# Side chains at a nanobody's interface with a RelE/ParE family toxin

The target was a type II toxin-antitoxin system RelE/ParE family toxin from Actinomycetota.

Target sequence: MTERRDVRVSAQFFEDLDRQLDTERGHNGEPSAIDFQSIELIEIVEWFATDFDSLPPVFDGRSDYRVLIKNGILVRAMRVVGVLASDGAIELVGLDLDLRMGWD

Starting nanobody (VHH), numbered sequentially along the chain: EVQLVESGGGLVQAGGSLRLFCAASGFTLSSYNVAWLRQAPGKRREWVAMINTDGDTYYADSVKDRFTISRDNAKNTVSLQMNSLKPEDTAIYFCAANKIDRSGWTAKDLHWGQGTQVTVSS

Folding the sequences together gives this model.
Amino acid sequence: MTERRDVRVSAQFFEDLDRQLDTERGHNGEPSAIDFQSIELIEIVEWFATDFDSLPPVFDGRSDYRVLIKNGILVRAMRVVGVLASDGAIELVGLDLDLRMGWD
Amino acid sequence: EVQLVESGGGLVQAGGSLRLFCAASGFTLSSYNVAWLRQAPGKRREWVAMINTDGDTYYADSVKDRFTISRDNAKNTVSLQMNSLKPEDTAIYFCAANKIDRSGWTAKDLHWGQGTQVTVSS
Repeated sequence: MTERRDVRVSAQFFEDLDRQLDTERGHNGEPSAIDFQSIELIEIVEWFATDFDSLPPVFDGRSDYRVLIKNGILVRAMRVVGVLASDGAIELVGLDLDLRMGWD
Repeated sequence: EVQLVESGGGLVQAGGSLRLFCAASGFTLSSYNVAWLRQAPGKRREWVAMINTDGDTYYADSVKDRFTISRDNAKNTVSLQMNSLKPEDTAIYFCAANKIDRSGWTAKDLHWGQGTQVTVSS
């Protein structure tokens, strides 16, 4: 049984999201930032809430920053950085999307 | 007081159908994107389907064409029609309501139900 950690999402994560996806769905079905938050973010949160200790560390010699790299539901792939805060919660602090699916 | 309650779970034979309901009290679902997730024993909770405030629907590949999510704003409910059920659909099903707010958002800003068990026998 894996204990769940609280997860919170930083302003930087949302800034990263908004830089990479538009607020409205594209004409060719390109996902919006709202679609991402409502679909992809739920799965991201579950990964960090339940599996943080299994994710690879970002930095050699420390374990508080970890990275999730996965194929997306709406996007081709994503890289998400979460950090273990002093209160035991995970804070999502970085998001990089791979949108190379011909969405332009 | 804010609550989501799932219902409609049960035991069903493979190939059968079930309809799940997610009912809200203390808040209005019409302002929320509503998702269904499921958790099989020993696995991470996974996303299944979502209906947005405009009524657009989205499905995980594993359930596409078998499950249908719908919203009834007059009854303050969302439902999930599950057809052609398979043993791998066995899980506790949760609904979650997400109102988009980027300032200070946490996982606790998702309103969750307690879940309803679906068991699909072969």

Every change in binding described here comes from how a structure prediction model scored a variant's interface, so structures and outcomes alike were computed rather than measured.

## CDR3 beside target F14

The first mutant carried W105F in the binder's CDR3 loop. W105 had formed a backbone-to-backbone hydrogen bond with target V9, while its side chain lay against target V9, F14, L41 and V45. Computed binding went down relative to the starting design, which remained the baseline. The mutant could not be placed on the target reliably, so its contacts were unknown. Phenylalanine is aromatic but smaller than tryptophan, and it may have covered too little of this hydrophobic patch.

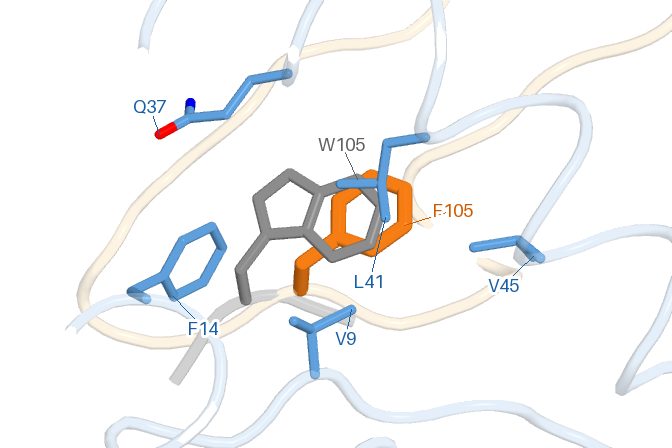
Binder W105F, with the old side chain in gray, the new one in orange, and target residues including V9, F14, L41 and V45 in blue. Throughout, dashed lines are the polar contacts of just the one model drawn; some don't hold up in repeat predictions, and the text doesn't count them.

Next came R102W, in the same loop. The arginine had rested against target F14, formed a salt bridge with target D18 and hydrogen-bonded to target Q37. This mutant came out far behind in the prediction and was set aside. Its position on the target was uncertain, but chemistry suggested a reason: tryptophan offers a broad packing surface without the positive charge needed to pair with an aspartate.

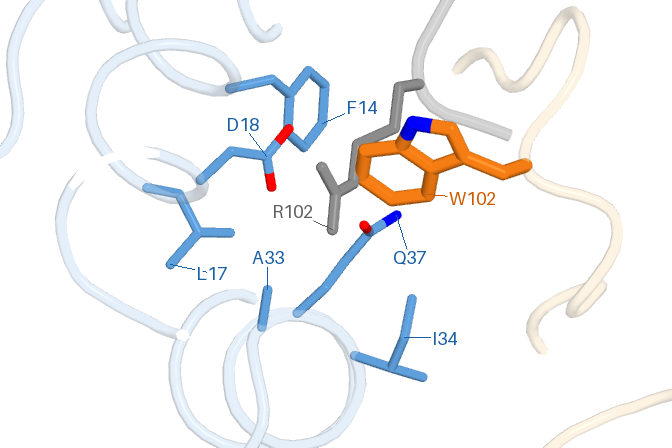
Binder R102W laid onto the baseline's pose, near target F14, D18 and Q37.

W105H put histidine in place of the tryptophan that touched target V9, F14, L41 and V45. It was inferior by the score, leaving the baseline unchanged. No dependable arrangement of the complex emerged. A smaller, more polar ring was probably a poor partner for these nonpolar side chains, which cannot replace the hydrogen bonds that histidine makes with water.

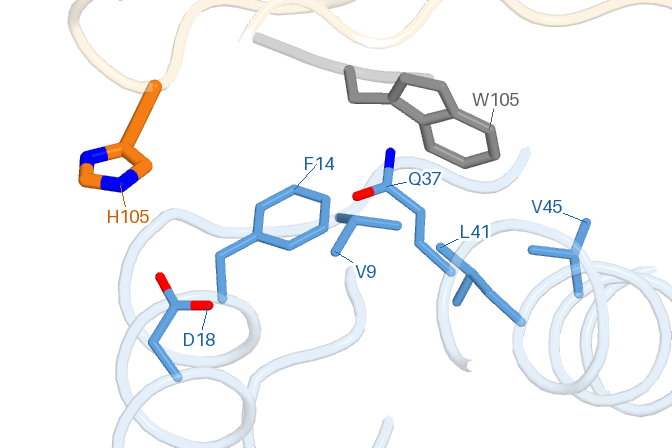
Binder W105H superimposed on the baseline's pose, among target V9, F14, L41 and V45.

## CDR3 along the target's strand and neighboring helices

A107S added a hydroxyl group to a binder alanine that touched target V7 and shared a backbone hydrogen bond with it. Computed binding went up, and this mutant became the baseline. The serine kept both interactions and also hydrogen-bonded through its side chain to the backbone of target V7. The edge of a strand exposes polar backbone groups even where its side chains are hydrophobic. Serine likely took advantage of one while staying small enough to keep the chains close.

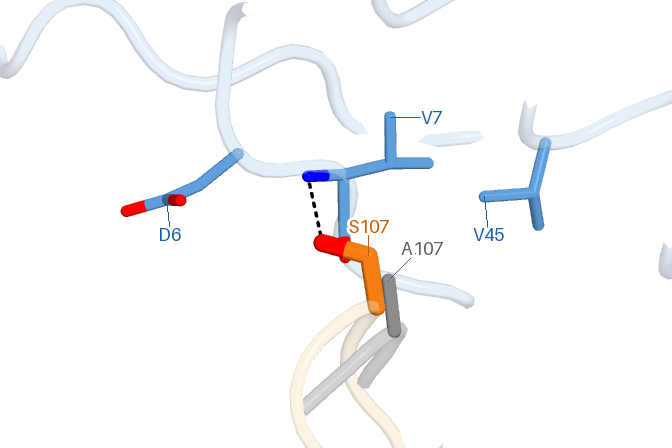
Binder A107S beside target D6, V7 and V45.

With S107 in place, R102W was tested on the new baseline, replacing the binder arginine that engaged target F14, D18 and Q37. By the score it was far inferior, and arginine was retained. The tryptophan lay against target F14 and Q37, but the salt bridge and the hydrogen bond were gone. Binder I100 also lost its backbone hydrogen bond to target Q37. Packing alone apparently could not make up for these polar interactions.

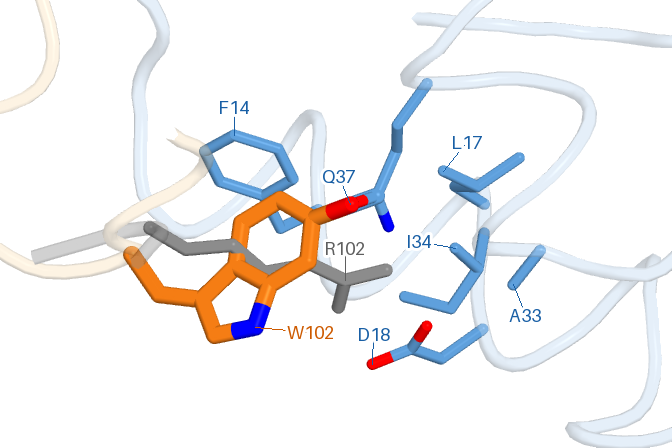
Binder R102W in the S107 background, with target F14, D18, I34 and Q37.

R102N placed a short, neutral amide where the binder's arginine had reached target F14, D18 and Q37. Computed binding dropped steeply, so the mutation was not kept. The prediction did not settle on a trustworthy complex. Asparagine can form hydrogen bonds, but it has no charge to offer target D18 and probably lacked the reach to serve the arginine's other partners.

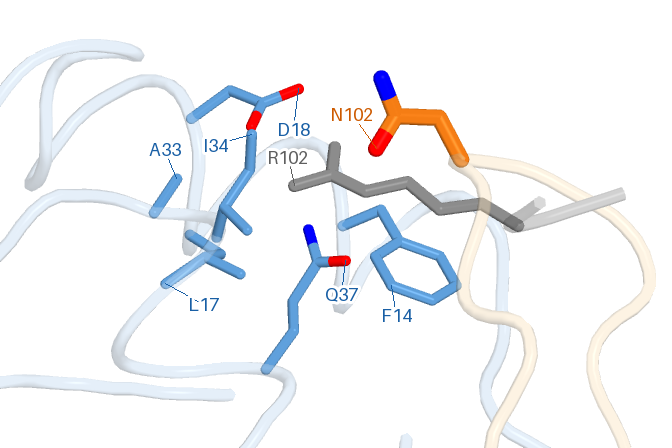
Binder R102N near target F14, D18 and Q37.

In T106W, a large aromatic side chain replaced the binder threonine that had leaned on target R8. The mutant came out behind the baseline in the prediction and was dropped. Tryptophan still touched target R8 and extended to target D6 and A89. However, binder K108 lost its salt bridge with target D6, and binder I100 lost contact with target I34. The ring may have disturbed neighboring interactions worth more than the surface it added.

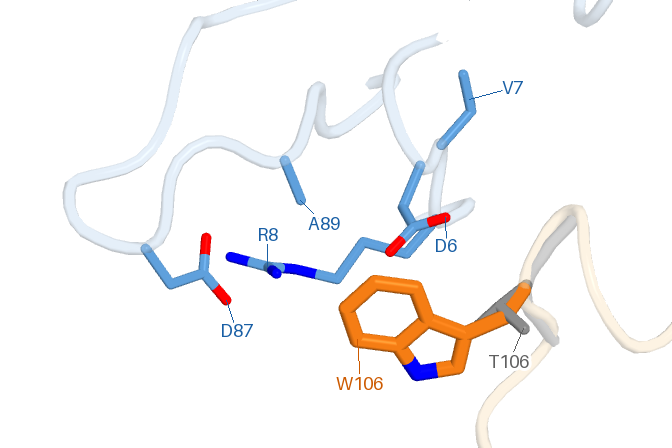
Binder T106W alongside target D6, R8 and A89.

R102Q introduced glutamine, one carbon longer than asparagine, at the binder position that contacted target F14, D18 and Q37. It finished far behind in the prediction, and the baseline stood. Its placement was too uncertain for contacts to be read. Tryptophan, asparagine and glutamine differ widely in size and polarity, but all are neutral. Their shared result suggested that the charge pairing with target D18 mattered, although arginine's length and shape could also have contributed.

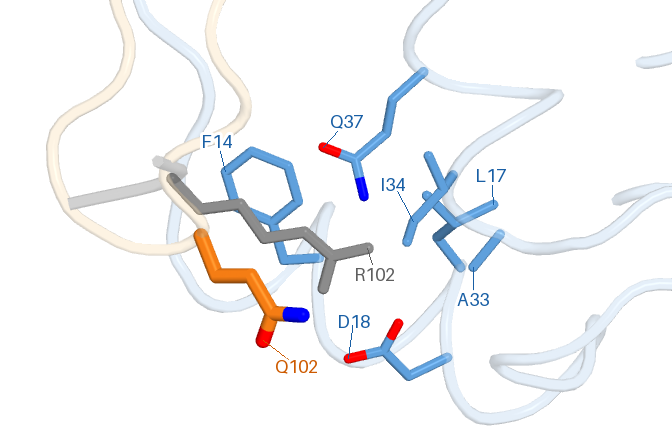
Binder R102Q with surrounding target residues, including F14, D18 and Q37.

W105F was then made in the S107 baseline, where the binder's tryptophan still spanned target V9, F14, L41 and V45. The result was inferior by the score, and tryptophan stayed. Phenylalanine preserved the backbone bond and packing with target V9 but no longer reached the rest of the patch. Elsewhere, binder Y58 and I100 parted from target L74 and I34, respectively, and binder N98 lost a hydrogen bond to the backbone of target Q37. The larger ring may therefore have helped seat the binder as a whole.

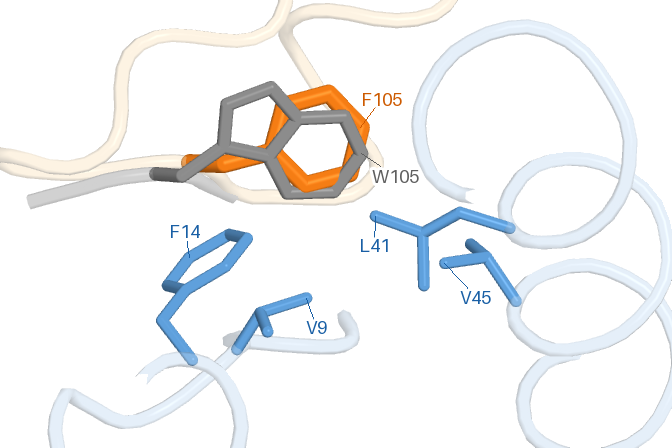
Binder W105F in the S107 background, facing target V9, F14, L41 and V45.

S107W exchanged the binder's serine, which touched target V7 and bonded to it through both backbone and hydroxyl, for tryptophan. Computed binding went down sharply, and serine was carried forward. There was no reliable structure to inspect. Losing the hydroxyl was unlikely to be the whole explanation, since alanine had lacked it too at a smaller cost. The bulky ring probably did not fit where the two backbones ran so close together.

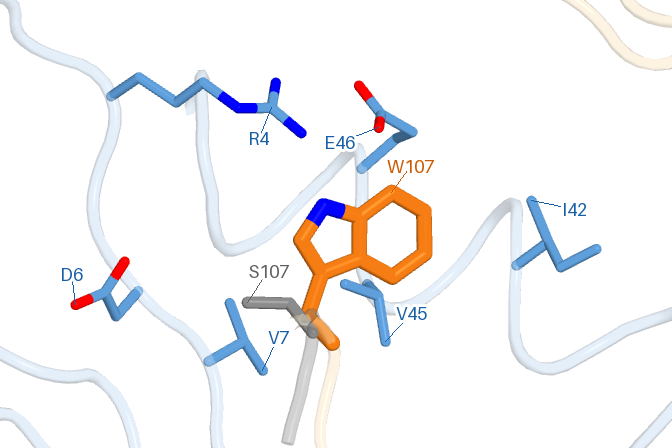
Binder S107W amid target D6, V7, V45 and E46.

## CDR2 around target I39

M50F changed a methionine in the binder's CDR2 that lay against S38 and I39 on a target helix. The prediction put this mutant behind the baseline, so methionine remained. Phenylalanine touched the same residues, while binder I100 traded its backbone hydrogen bond to target Q37 for a packing contact. The local contacts did not explain the decline, though a rigid ring may have adapted to the helix less well than a flexible chain.

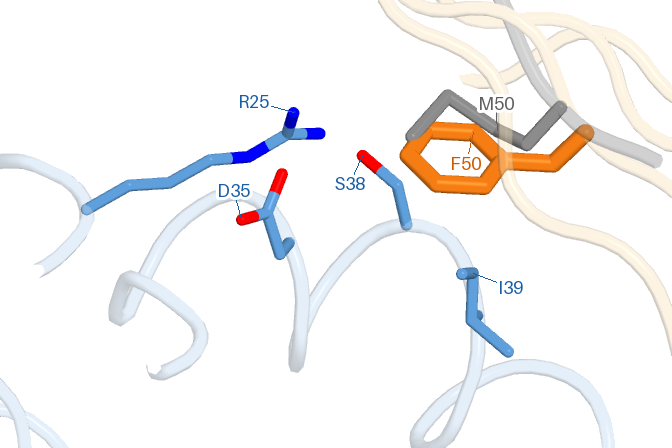
Binder M50F next to target S38 and I39.

Y58K replaced a CDR2 tyrosine that, in the baseline, rested against target R25, D35, I39 and L74. Computed binding went up by a large margin, and the mutant carrying A107S/Y58K became the baseline. Lysine kept the contacts with target I39 and L74 but sat close to the positive charge of target R25, which would ordinarily be unfavorable. The new contacts appeared elsewhere: binder R45 formed a salt bridge with target E43, binder L110 reached target V45, and binder W112 hydrogen-bonded to target E46. Removing the ring may have let the nanobody settle differently, since the lysine's own contacts did not account for the gain.

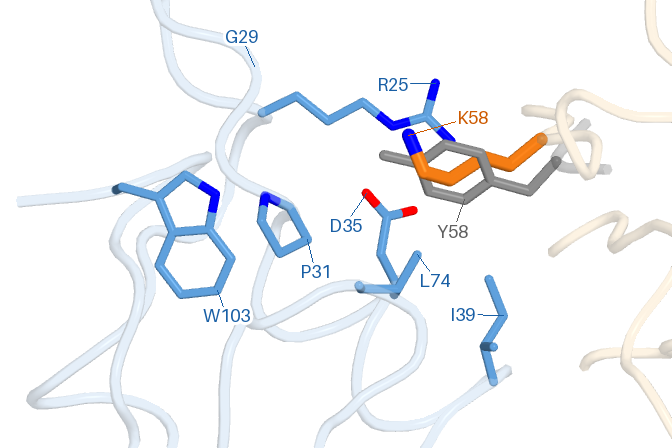
Binder Y58K among target R25, D35, I39 and L74.

## CDR3 and the target helix bearing L41, I42 and V45

In the A107S/Y58K baseline, W105F shrank the binder ring that covered target V9, F14, L41 and V45. This mutant was far inferior by the score and was not adopted. Phenylalanine held the backbone bond to target V9 and touched target V9, F14 and L41, but fell short of V45. Binder L37 gained contact with target I42, whereas binder T57 lost its backbone hydrogen bond to target R25. Phenylalanine had now trailed tryptophan in three backgrounds, consistent with a patch that needed the larger ring to span it.

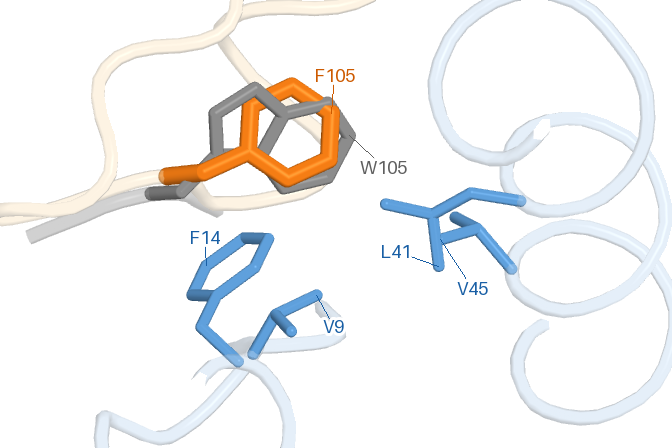
Binder W105F in the A107S/Y58K background, with target V9, F14, L41 and V45.

S107M put a long, flexible, nonpolar side chain in place of the binder serine that hydrogen-bonded to target V7. It came out far behind in the prediction, and the baseline held. Methionine retained the backbone bond and touched target D6, V7 and V45, but the hydroxyl's bond was gone. Binder K99 and I100 lost their backbone hydrogen bonds to target Q37, although I100 now rested against it, and binder K108 lost its salt bridge with target D6. As with tryptophan, extra bulk here seemed to unsettle the loop.

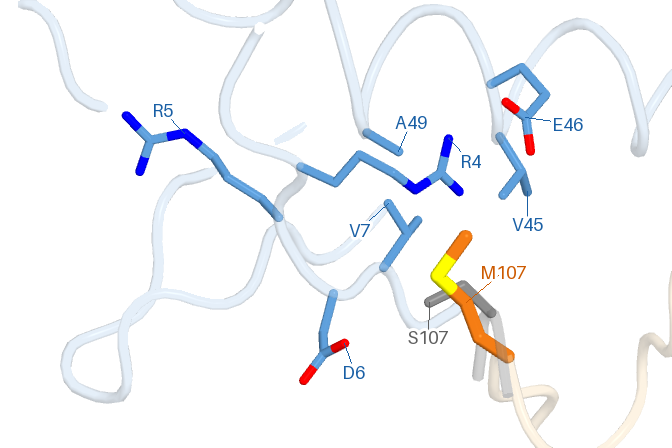
Binder S107M close to target D6, V7 and V45.

T106L swapped the binder threonine lying against target R8 for leucine. Computed binding fell a long way, and threonine was kept. The leucine left target R8, made a backbone bond with target V7 and packed against target V9, L41 and V45. In the baseline those partners belonged to binder S107 and W105, which suggested that the loop had shifted along the strand. Both replacements at position 106 were larger and more hydrophobic than threonine, and each may have drawn the loop into a less favorable arrangement.

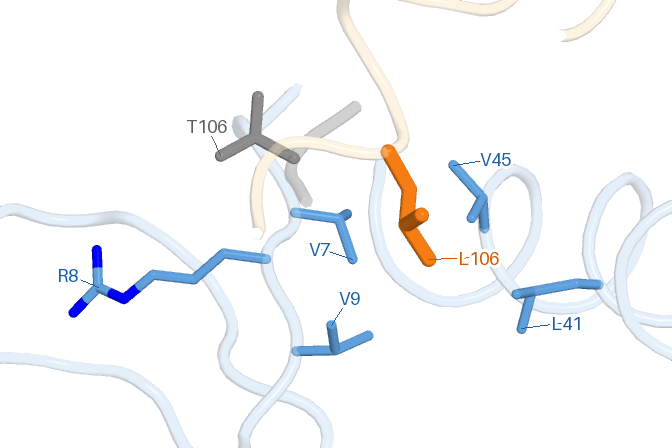
Binder T106L with target V7, R8, V9, L41 and V45.

A96M lengthened an alanine at the base of the binder's CDR3 that had only grazed target I42. The mutant proved far inferior by the score and was discarded. Methionine made fuller contact with target I42, and binder I100 and K108 gained packing against target Q37 and D6, respectively. Meanwhile, binder R45 switched its salt bridge from target E43 to E46, binder N33 stopped packing against target S38, and binder K99 lost its backbone hydrogen bond to target Q37. Filling the apparent gap may have pushed the surrounding interface out of position.

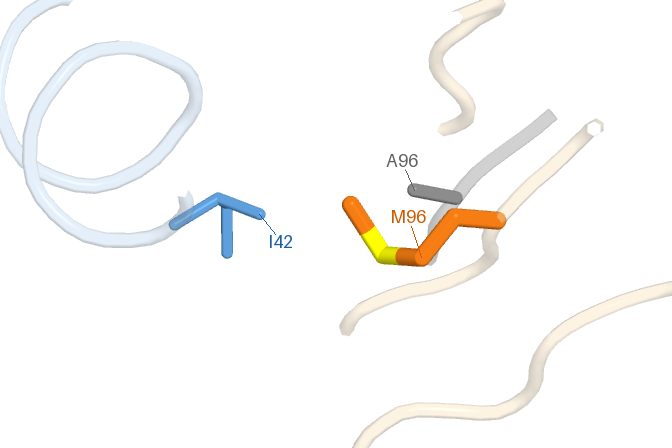
Binder A96M opposite target I42.

## The interface as a whole

The best design in the series was A107S/Y58K, which came out far ahead of the starting nanobody in the prediction and had a confidently modelled interface.

Final sequence: EVQLVESGGGLVQAGGSLRLFCAASGFTLSSYNVAWLRQAPGKRREWVAMINTDGDTKYADSVKDRFTISRDNAKNTVSLQMNSLKPEDTAIYFCAANKIDRSGWTSKDLHWGQGTQVTVSS

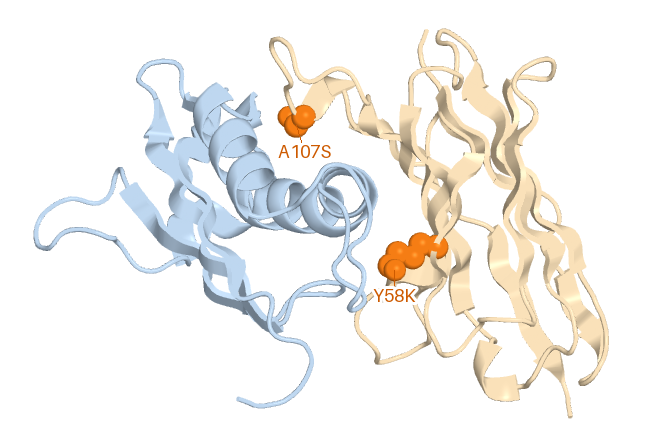
The whole final complex, with the target in pale blue, the binder in pale orange and the side chains from A107S/Y58K as orange spheres.

The predictions favored a binder whose CDR3 paired with the target strand from V7 to V9 while gripping the adjacent helices. At binder position 105, they preferred tryptophan's large ring across target V9, F14, L41 and V45. At position 102, they preferred arginine, long and positively charged, reaching target D18 and Q37. Small polar side chains suited the stretch along the strand, with binder T106 against target R8 and binder S107 bonded to the backbone of target V7.

In CDR2, flexible chains at binder M50 and K58 were favored over the aromatic rings they were compared with near target I39, though the reasons were less clear. Other modelled contacts, not tested by mutation, completed the interface. Binder K108 and R45 paired with acidic target D6 and E43, respectively, binder W47 covered target I39 and I73, and binder L110 and W112 lay against target I42.

The changes to avoid, by these predictions, were a neutral residue at binder position 102, a smaller ring at 105, and added hydrophobic bulk at 96, 106 or 107. Larger side chains often touched more of the target and still lowered computed binding, probably because they disturbed the hydrogen bonds and salt bridges around them.